Interface edits in an antibody Fv directed at a DUF2726 protein

A loop lysine, its backbone hydrogen-bonded to the antibody's CDR-H3, marked the modelled binding site on the DUF2726 domain-containing protein of Gilliamella apicola. Around it lay a short strand and helices bearing both hydrophobic and charged side chains. All structures and binding effects described here were computed, and none was measured.

Target sequence: MTKPEQILFDRLKKAYPQENYTIGYKVALNRLVKPKHPNNKKRFELSKKIGSKSIDFVITDLSSKLLFLIELDDNSHNNQNAQKRALQKNKILENAGLKLYRFNVKSMPTVDELKVLLQNKEKSISA

Starting Fv: VH: EVQLVESGGGLVQPGGSLRLSCAASGYTYGSEVANWVRQAPGKGLEWVGRILENVQIAQYSGKFKGRFTISADTSKNTAYLQMNSLRAEDTAVYYCARLDTYSDDWKLVWGQGTLVTVSS VL: DIQMTQSPSSLSASVGDRVTITCRSSQSLLIYEDEYLLEWYQQKPGKAPKLLIYKASSLESGVPSRFSGSGSGTDFTLTISSLQPEDFATYYCFQLYETPYTFGQGTKVEIK

Co-folded model of the target and the binder:
């Protein structure tokens, strides 16, 4: 776990306490989505796109219901290939109906900002 | 390269309202964040607030007592600062500062600022 | 909230002098092993702040090499190795580790 991931993980534990939630770190994408298609060739092609990708953080409730996903980006290592891989991952998750939040290390969300992610309305927090 | 242009500053009476805009050219990827910073005449720099545009969550310095609202329109690459119930002490140059997600640099990009004068 | 204590508040120096400005944060700004979310800005009257140093020690493109940043943890330093007439300005440190983002109080550098 990198230092910025450790900071975000600690904030997530405060926002989503373990008595009510489970926080997964580097969860394999193939555990979250499965290819669905009647054609074997198309299912294999979808499985290859999923590959060995992982999601930085996965938040579930105590009944293992997936609530949302978080990816933490570092702009110092960002390039066109990294951007293309991020977009592909976003598309896979979107097509599976999973809620993905993507944050930058330079503007990491606070505990209070993380608490409101389950809300689907305009959000305003006093710092 | 990202460039920022603030606009919407001007002279306004106490109790009035003004909306500032921060338009960005040169697209940013993913976790786009817009900050507003101000500087009163002869004073230091003061952070006003930020918006995490991808989740539309805004955070503010507590000094503004809910008078200021930050929003963003990602389709226009523009962030806004709505200022209500303006006071003389809100007179300042207002700067926009945003993350440049296209570079491998870890830095904020700043606009030139727009002057807000609150006076009778 | 992270407090940023900048020192000195002002200084006078001659052209060619080595100038050192310090900034202390109330908590660590470490984001990676050697990377800190601290920036140094130069501001001249009537102008927008100009970024000099980011990540505590990385020199911004186009900034003269006489400027350098150093430090770790909570203690950071901006150094001007040989002060020039154009360096007459106010300097700010700025943390973007955690909201509310905070600036130091500023250091006004005056040339004798």
């Amino acid at each position: 776990m990198t230092k910025p991931e450790q900071i975000l993980f600690d904030r997530l534990k405060k926002a989503y306490p373990q008595e009510n939630y489970t926080i997964g770190y580097k969860v394999a994408l193939n555990r979250l989505v499965k290819p669905k298609h009647p054609n074997n060739k198309k299912r294999f092609e979808l499985s290859k796109k999923i590959g060995s990708k992982s999601i930085d953080f996965v938040i579930t409730d105590l009944s293992s219901k997936l609530l949302f996903l978080i990816e933490l980006d570092d702009n110092s290592h960002n390039n066109q290939n990294a951007q293309k891989r991020a977009l592909q991952k976003n598309k896979i998750l979107e097509n599976a109906g999973l809620k993905l939040y993507r944050f930058n290390v330079k503007s990491m969300p606070t505990v209070d900002e993380l608490k409101v992610l389950l809300q689907n309305k305009e959000k305003s927090i006093s710092a | 390269e990202v460039q920022l242009v603030e606009s919407g500053g001007g002279l306004v009476q106490p109790g009035g309202s003004l909306r500032l805009s921060c338009a960005a050219s040169g697209y940013t990827y993913g976790s786009e964040v817009a900050n507003w910073v101000r500087q009163a005449p002869g004073k230091g720099l003061e952070w006003v607030g930020r918006i995490l545009e991808n989740v539309q969550i805004a955070q503010y310095s507590g000094k503004f007592k809910g008078r200021f609202t930050i929003s963003a329109d990602t389709s226009k690459n523009t962030a806004y600062l709505q200022m209500n119930s303006l006071r003389a002490e809100d007179t300042a140059v207002y700067y926009c500062a945003r993350l440049d997600t296209y570079s491998d640099d870890w830095k904020l990009v700043w606009g030139q600022g727009t002057l807000v004068t609150v006076s009778s | 909230d992270i407090q940023m204590t900048q020192s000195p508040s002002s200084l006078s120096a001659s052209v060619g002098d080595r100038v050192t400005i310090t900034c202390r944060s109330s908590q660590s700004l470490l984001i990676y092993e050697d990377e800190y979310l601290l920036e140094w800005y130069q501001q001249k009257p009537g102008k927008a702040p100009k970024l000099l140093i980011y990540k505590a020690s990385s020199l911004e493109s186009g900034v003269p090499s006489r400027f350098s940043g150093s430090g770790s943890g909570t203690d950071f330093t901006l150094t001007i190795s040989s002060l020039q007439p154009e360096d007459f300005a106010t300097y700010y440190c700025f943390q973007l580790y955690e909201t509310p983002y905070t600036f130091g109080q500023g250091t006004k550098v005056e040339i004798k």

Binder residues are labelled VH or VL and numbered sequentially along each chain. Each round edited the baseline, meaning the best design up to that point.

Round 1. VH R50->M + VH Q59->F + VH L99->N + VH T101->H had a strongly negative predicted effect. VH R50 had formed a salt bridge with target E113 and hydrogen-bonded to the backbone of target S107 and M108, while VH Q59 had hydrogen-bonded to target T110. Methionine and phenylalanine could not supply those bonds, a plausible cause, although the variant could not be placed reliably.

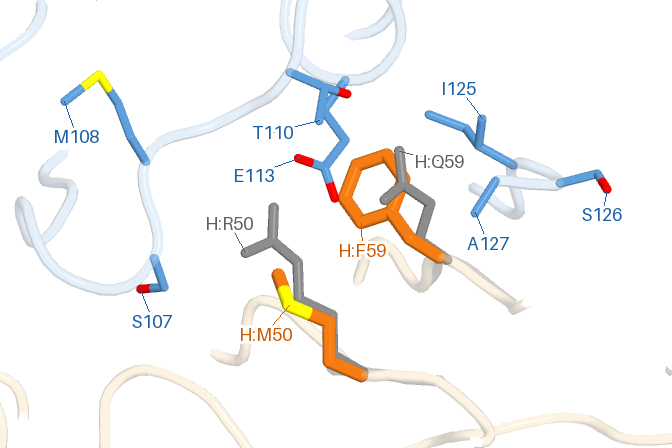
VH R50->M + VH Q59->F overlaid on the baseline pose, with old side chains gray, new ones orange, and target residues including S107, M108, T110 and E113 blue. In every panel, a dashed line is a polar contact in that particular model; some don't hold up in repeat predictions, and the text doesn't count them.

Round 2. For VH W106->P + VL T99->V, the predicted effect was about neutral, and the baseline was retained. The tryptophan had rested against target D74 and K106. Proline lay against target N75 instead and kept the backbone hydrogen bond to target K106, suggesting that the large ring was dispensable. VL position 99 only grazed target T110 with either side chain.

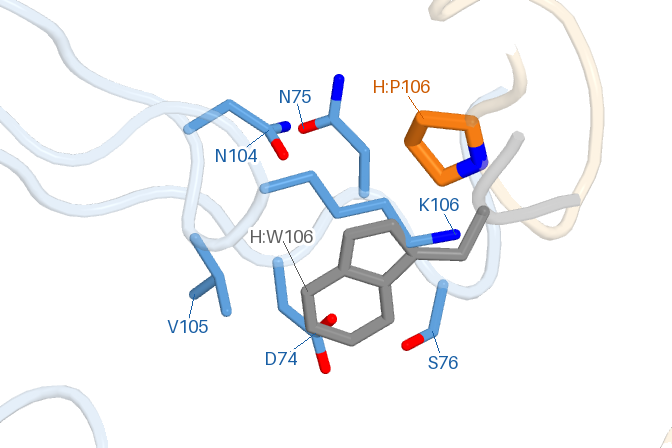
VH W106->P beside target D74, N75 and K106.

Round 3. The predicted effect of VH R50->H + VH L52->Y + VH D105->Y + VL Y32->E was strongly negative. No dependable binding geometry emerged. Histidine probably lacked the reach and charge to pair with target E113, and glutamate put an acid where VL Y32 had hydrogen-bonded to the acidic target D74.

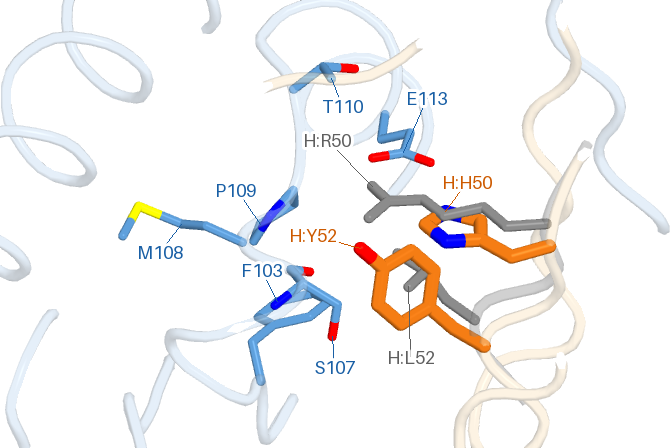
VH L52->Y + VH R50->H overlaid on the baseline pose near target F103, S107, M108 and E113.

Round 4. VH S31->E + VL L30->V produced a large negative predicted effect. VH S31 had made no consistent contact, and VL L30 had only brushed target K3. The variant's placement was uncertain, and the contacts did not explain the loss.

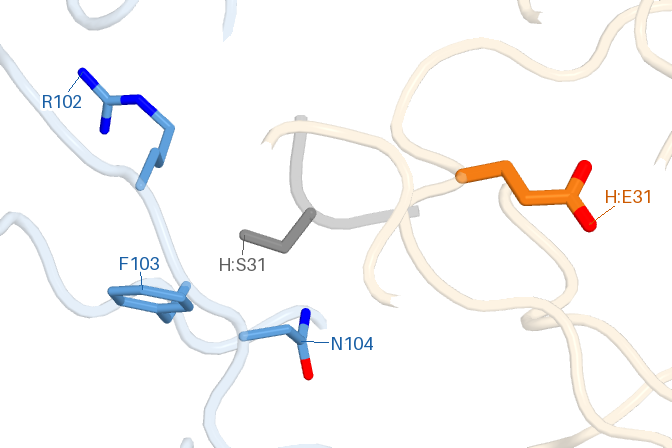
VH S31->E overlaid on the baseline pose near target R102, F103 and N104.

Round 5. With VH R50->D + VH Q59->L + VH D104->Y + VL Y32->H, the predicted effect was strongly negative. Aspartate reversed the charge facing target E113, and leucine removed the amide that had bonded to target T110. Repulsion and lost hydrogen bonding were likely contributors, but no trustworthy model of the complex confirmed them.

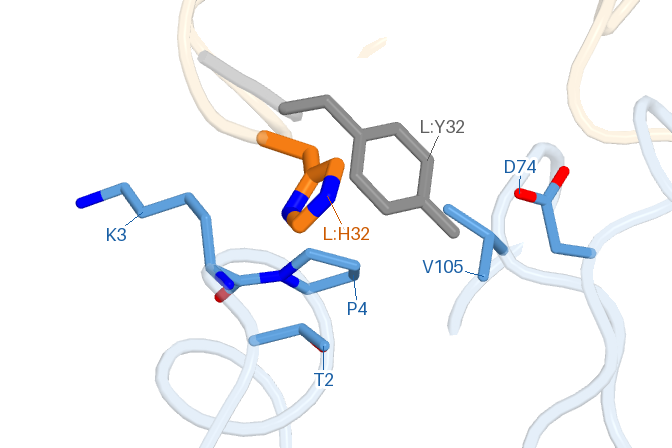
VL Y32->H overlaid on the baseline pose near target P4, D74 and V105.

Round 6. VH R50->S + VH L99->H + VH D100->F + VH T101->L gave a sharply negative predicted effect. The new contacts could not be assigned. Serine was presumably too short to replace the arginine's bonds, and the CDR-H3 edits may have disturbed both the packing of VH L99 against target N104 and the backbone bond from VH T101 to target N78.

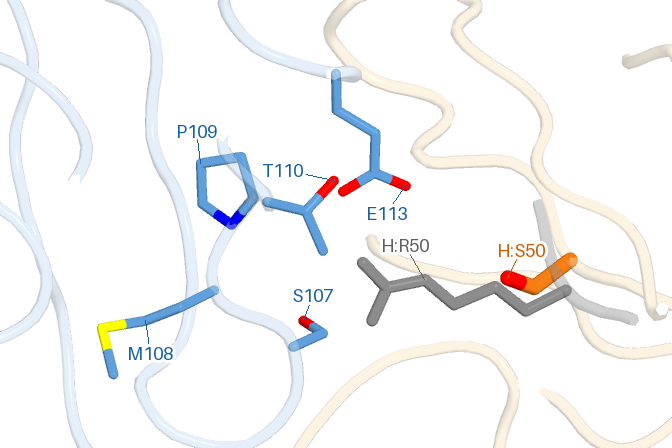
VH R50->S beside target S107, M108 and E113.

Round 7. The predicted effect of VH S31->A + VH V33->T + VH V55->T + VH D104->M was large and negative. VH V55 had nestled against target Y101, F103 and L117. Threonine, though similar in shape, would bring a hydroxyl into that hydrophobic patch. With several edits and no reliable pose, this remained only one possible cause.

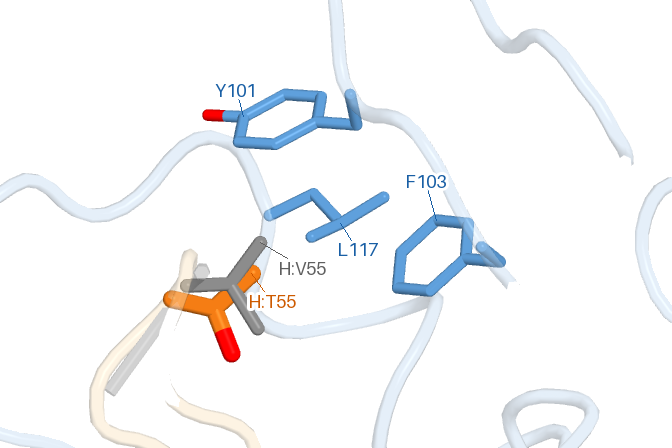
VH V55->T overlaid on the baseline pose near target Y101, F103 and L117.

Round 8. VH I57->L + VH L99->V + VL L37->M + VL Y97->G had a negative predicted effect. VH I57 had lain against target E113 and V116, VH L99 against target N104, and VL Y97 against target I7. Reshaping the aliphatic side chains and deleting the aromatic ring may have loosened this fit, although the variant's geometry was unresolved.

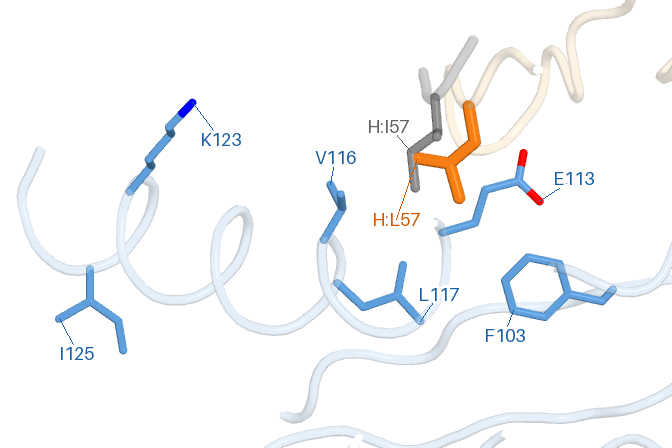
VH I57->L beside target E113, V116 and L117.

Round 9. For VH S31->L + VH R50->G, the predicted effect was strongly negative. Glycine left no side chain to reach target E113 or the neighbouring loop, and no convincing pose was found. Every variant lacking VH R50 had fared much worse, which pointed to its importance, though it was never edited alone.

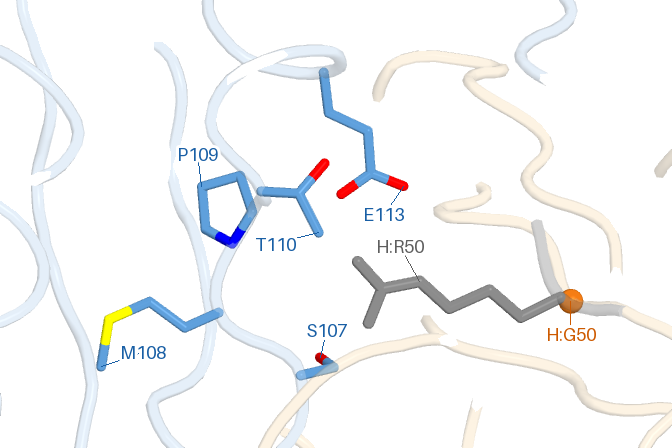
VH R50->G overlaid on the baseline pose near target S107, M108 and E113.

Round 10. VH W106->P + VL E98->D had a strongly positive predicted effect, and this variant became the baseline. Proline again met target N75 and preserved the backbone bond to target K106. The shorter aspartate kept the salt bridge to target R11, and neighbouring VL T99 settled against target T110. Hydrogen bonds from VH R50 to target S107 and from VH T101 to target N78 were lost. Since the proline had also appeared in the neutral round 2, the difference seemed to lie in CDR-L3, with aspartate at VL 98 and threonine retained at VL 99, possibly acting together with the proline.

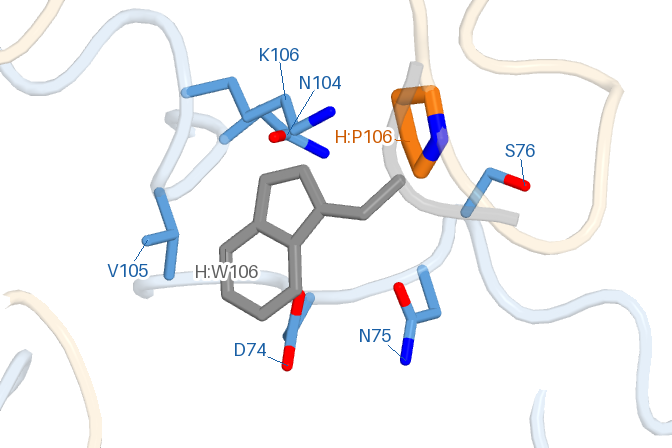
VH W106->P among target N75, S76, N104 and K106.

Round 11. With VH L52->P + VH I57->F + VH T101->R + VL Y32->F, the predicted effect was strongly negative. In the baseline, VH L52 had touched target F103, P109 and E113, and VH I57 had touched target E113, V116 and L117. Proline may have distorted CDR-H2, and the phenyl ring at VH 57 may have crowded the target helix. The modelled complex was too uncertain to tell.

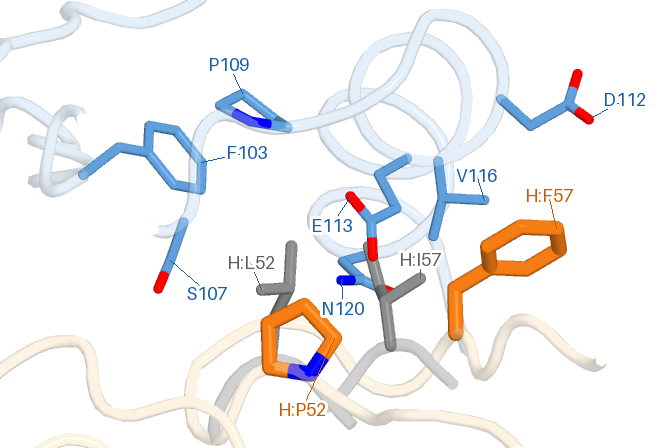
VH I57->F + VH L52->P beside target F103, P109, E113 and V116.

Round 12. The predicted effect of VH Y102->S + VH S103->T + VL I31->L + VL Y32->S was positive, and all four edits entered the baseline. Backbone hydrogen bonding from VH 102 and 103 to target S76 and N78 gave way to a backbone bond from VH T103 to target N75. VL L31 retained the packing against target P4 and V105, and VL L30 gained contact with target K3. VL S32 still touched target P4 but lost the tyrosine's contacts with target D74 and V105, so its hydrogen bond to the aspartate appeared unnecessary. Smaller side chains may have let both loops resettle, but no single edit could be credited.

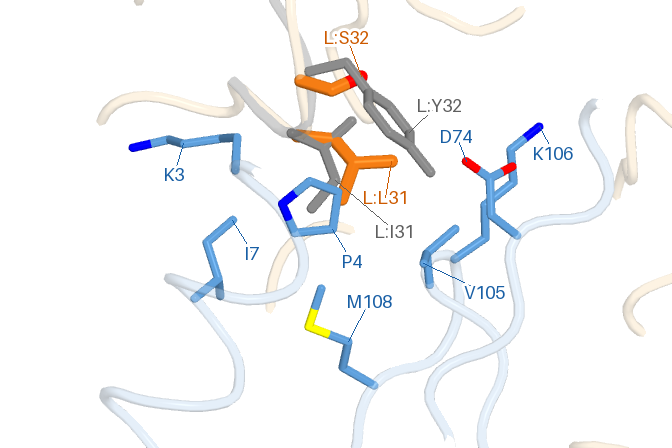
VL I31->L + VL Y32->S beside target K3, P4, D74 and V105.

Round 13. VH S31->D + VH T101->H + VH P106->L + VL Y97->M yielded a negative predicted effect. VH D31 sat near the like-charged target D73. VH H101 leaned on target H77 and N104 but lost the threonine's backbone bond to target N75. VH L106 touched target K106 without hydrogen-bonding to it, and the salt bridge from VH D105 to that lysine disappeared. VL M97 kept the tyrosine's contacts with target I7 and R11, making the VH edits the likelier cause.

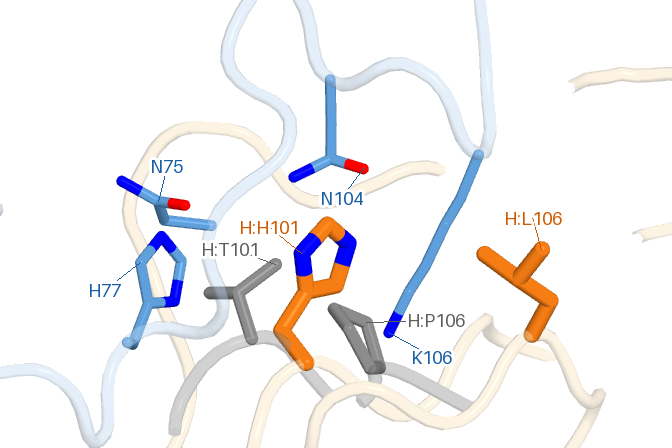
VH T101->H + VH P106->L beside target N75, H77, N104 and K106.

Round 14. For VH T101->Y + VL L31->F, the predicted effect was strongly negative. VL F31 extended its packing to target I7 and M108. However, VH Y101 traded the backbone bond to target N75 for contact with target N104, which VH L99 no longer touched. Target K106 lost both its salt bridge to VH D105 and its backbone bond with VH P106. Disruption of CDR-H3 apparently outweighed the extra hydrophobic contact.

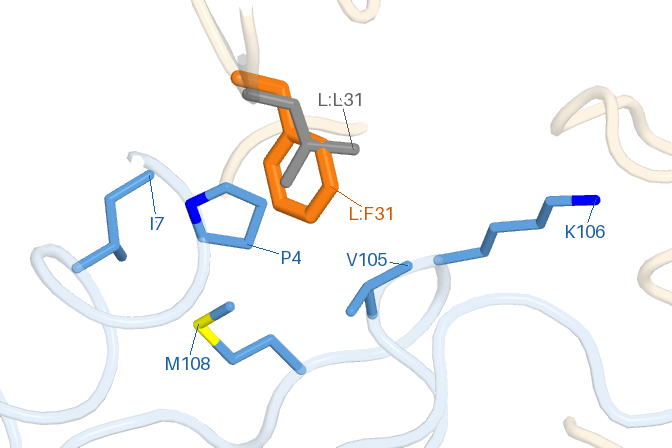
VL L31->F beside target P4, I7, V105 and M108.

The best design came from round 12 and carried VH Y102->S + VH S103->T + VH W106->P + VL I31->L + VL Y32->S + VL E98->D. It was predicted to be far better than the starting Fv, with moderate confidence in its interface.

Final Fv: VH: EVQLVESGGGLVQPGGSLRLSCAASGYTYGSEVANWVRQAPGKGLEWVGRILENVQIAQYSGKFKGRFTISADTSKNTAYLQMNSLRAEDTAVYYCARLDTSTDDPKLVWGQGTLVTVSS VL: DIQMTQSPSSLSASVGDRVTITCRSSQSLLLSEDEYLLEWYQQKPGKAPKLLIYKASSLESGVPSRFSGSGSGTDFTLTISSLQPEDFATYYCFQLYDTPYTFGQGTKVEIK

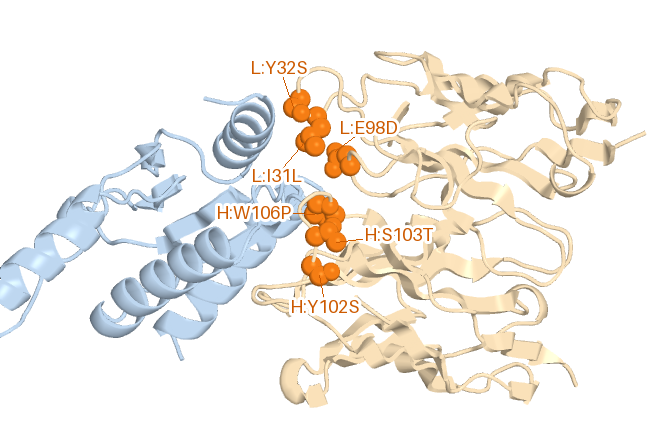
The final complex, with the target pale blue, the binder pale orange, and side chains that differed from the start as orange spheres.

Overall, the predictions favored a complementary charge for each of the site's main charged residues: arginine at VH 50 for target E113, and aspartates at VH 105 and VL 98 for target K106 and R11, respectively. They favored aliphatic side chains at VH 52, 55 and 57 against target F103, P109, V116 and L117, with leucines at VH 99 against target N104 and at VL 31 against target P4 and V105. The preferred CDR-H3 had compact residues at VH 101 to 103 and proline at VH 106, its backbone bonding to target N75 and K106. On the evidence of combined edits, the changes to avoid were replacing VH R50, enlarging VH T101, adding polarity at VH 55, and placing acids near target acids. Every variant edited at VH S31 also fared worse, for reasons the contacts largely left unexplained.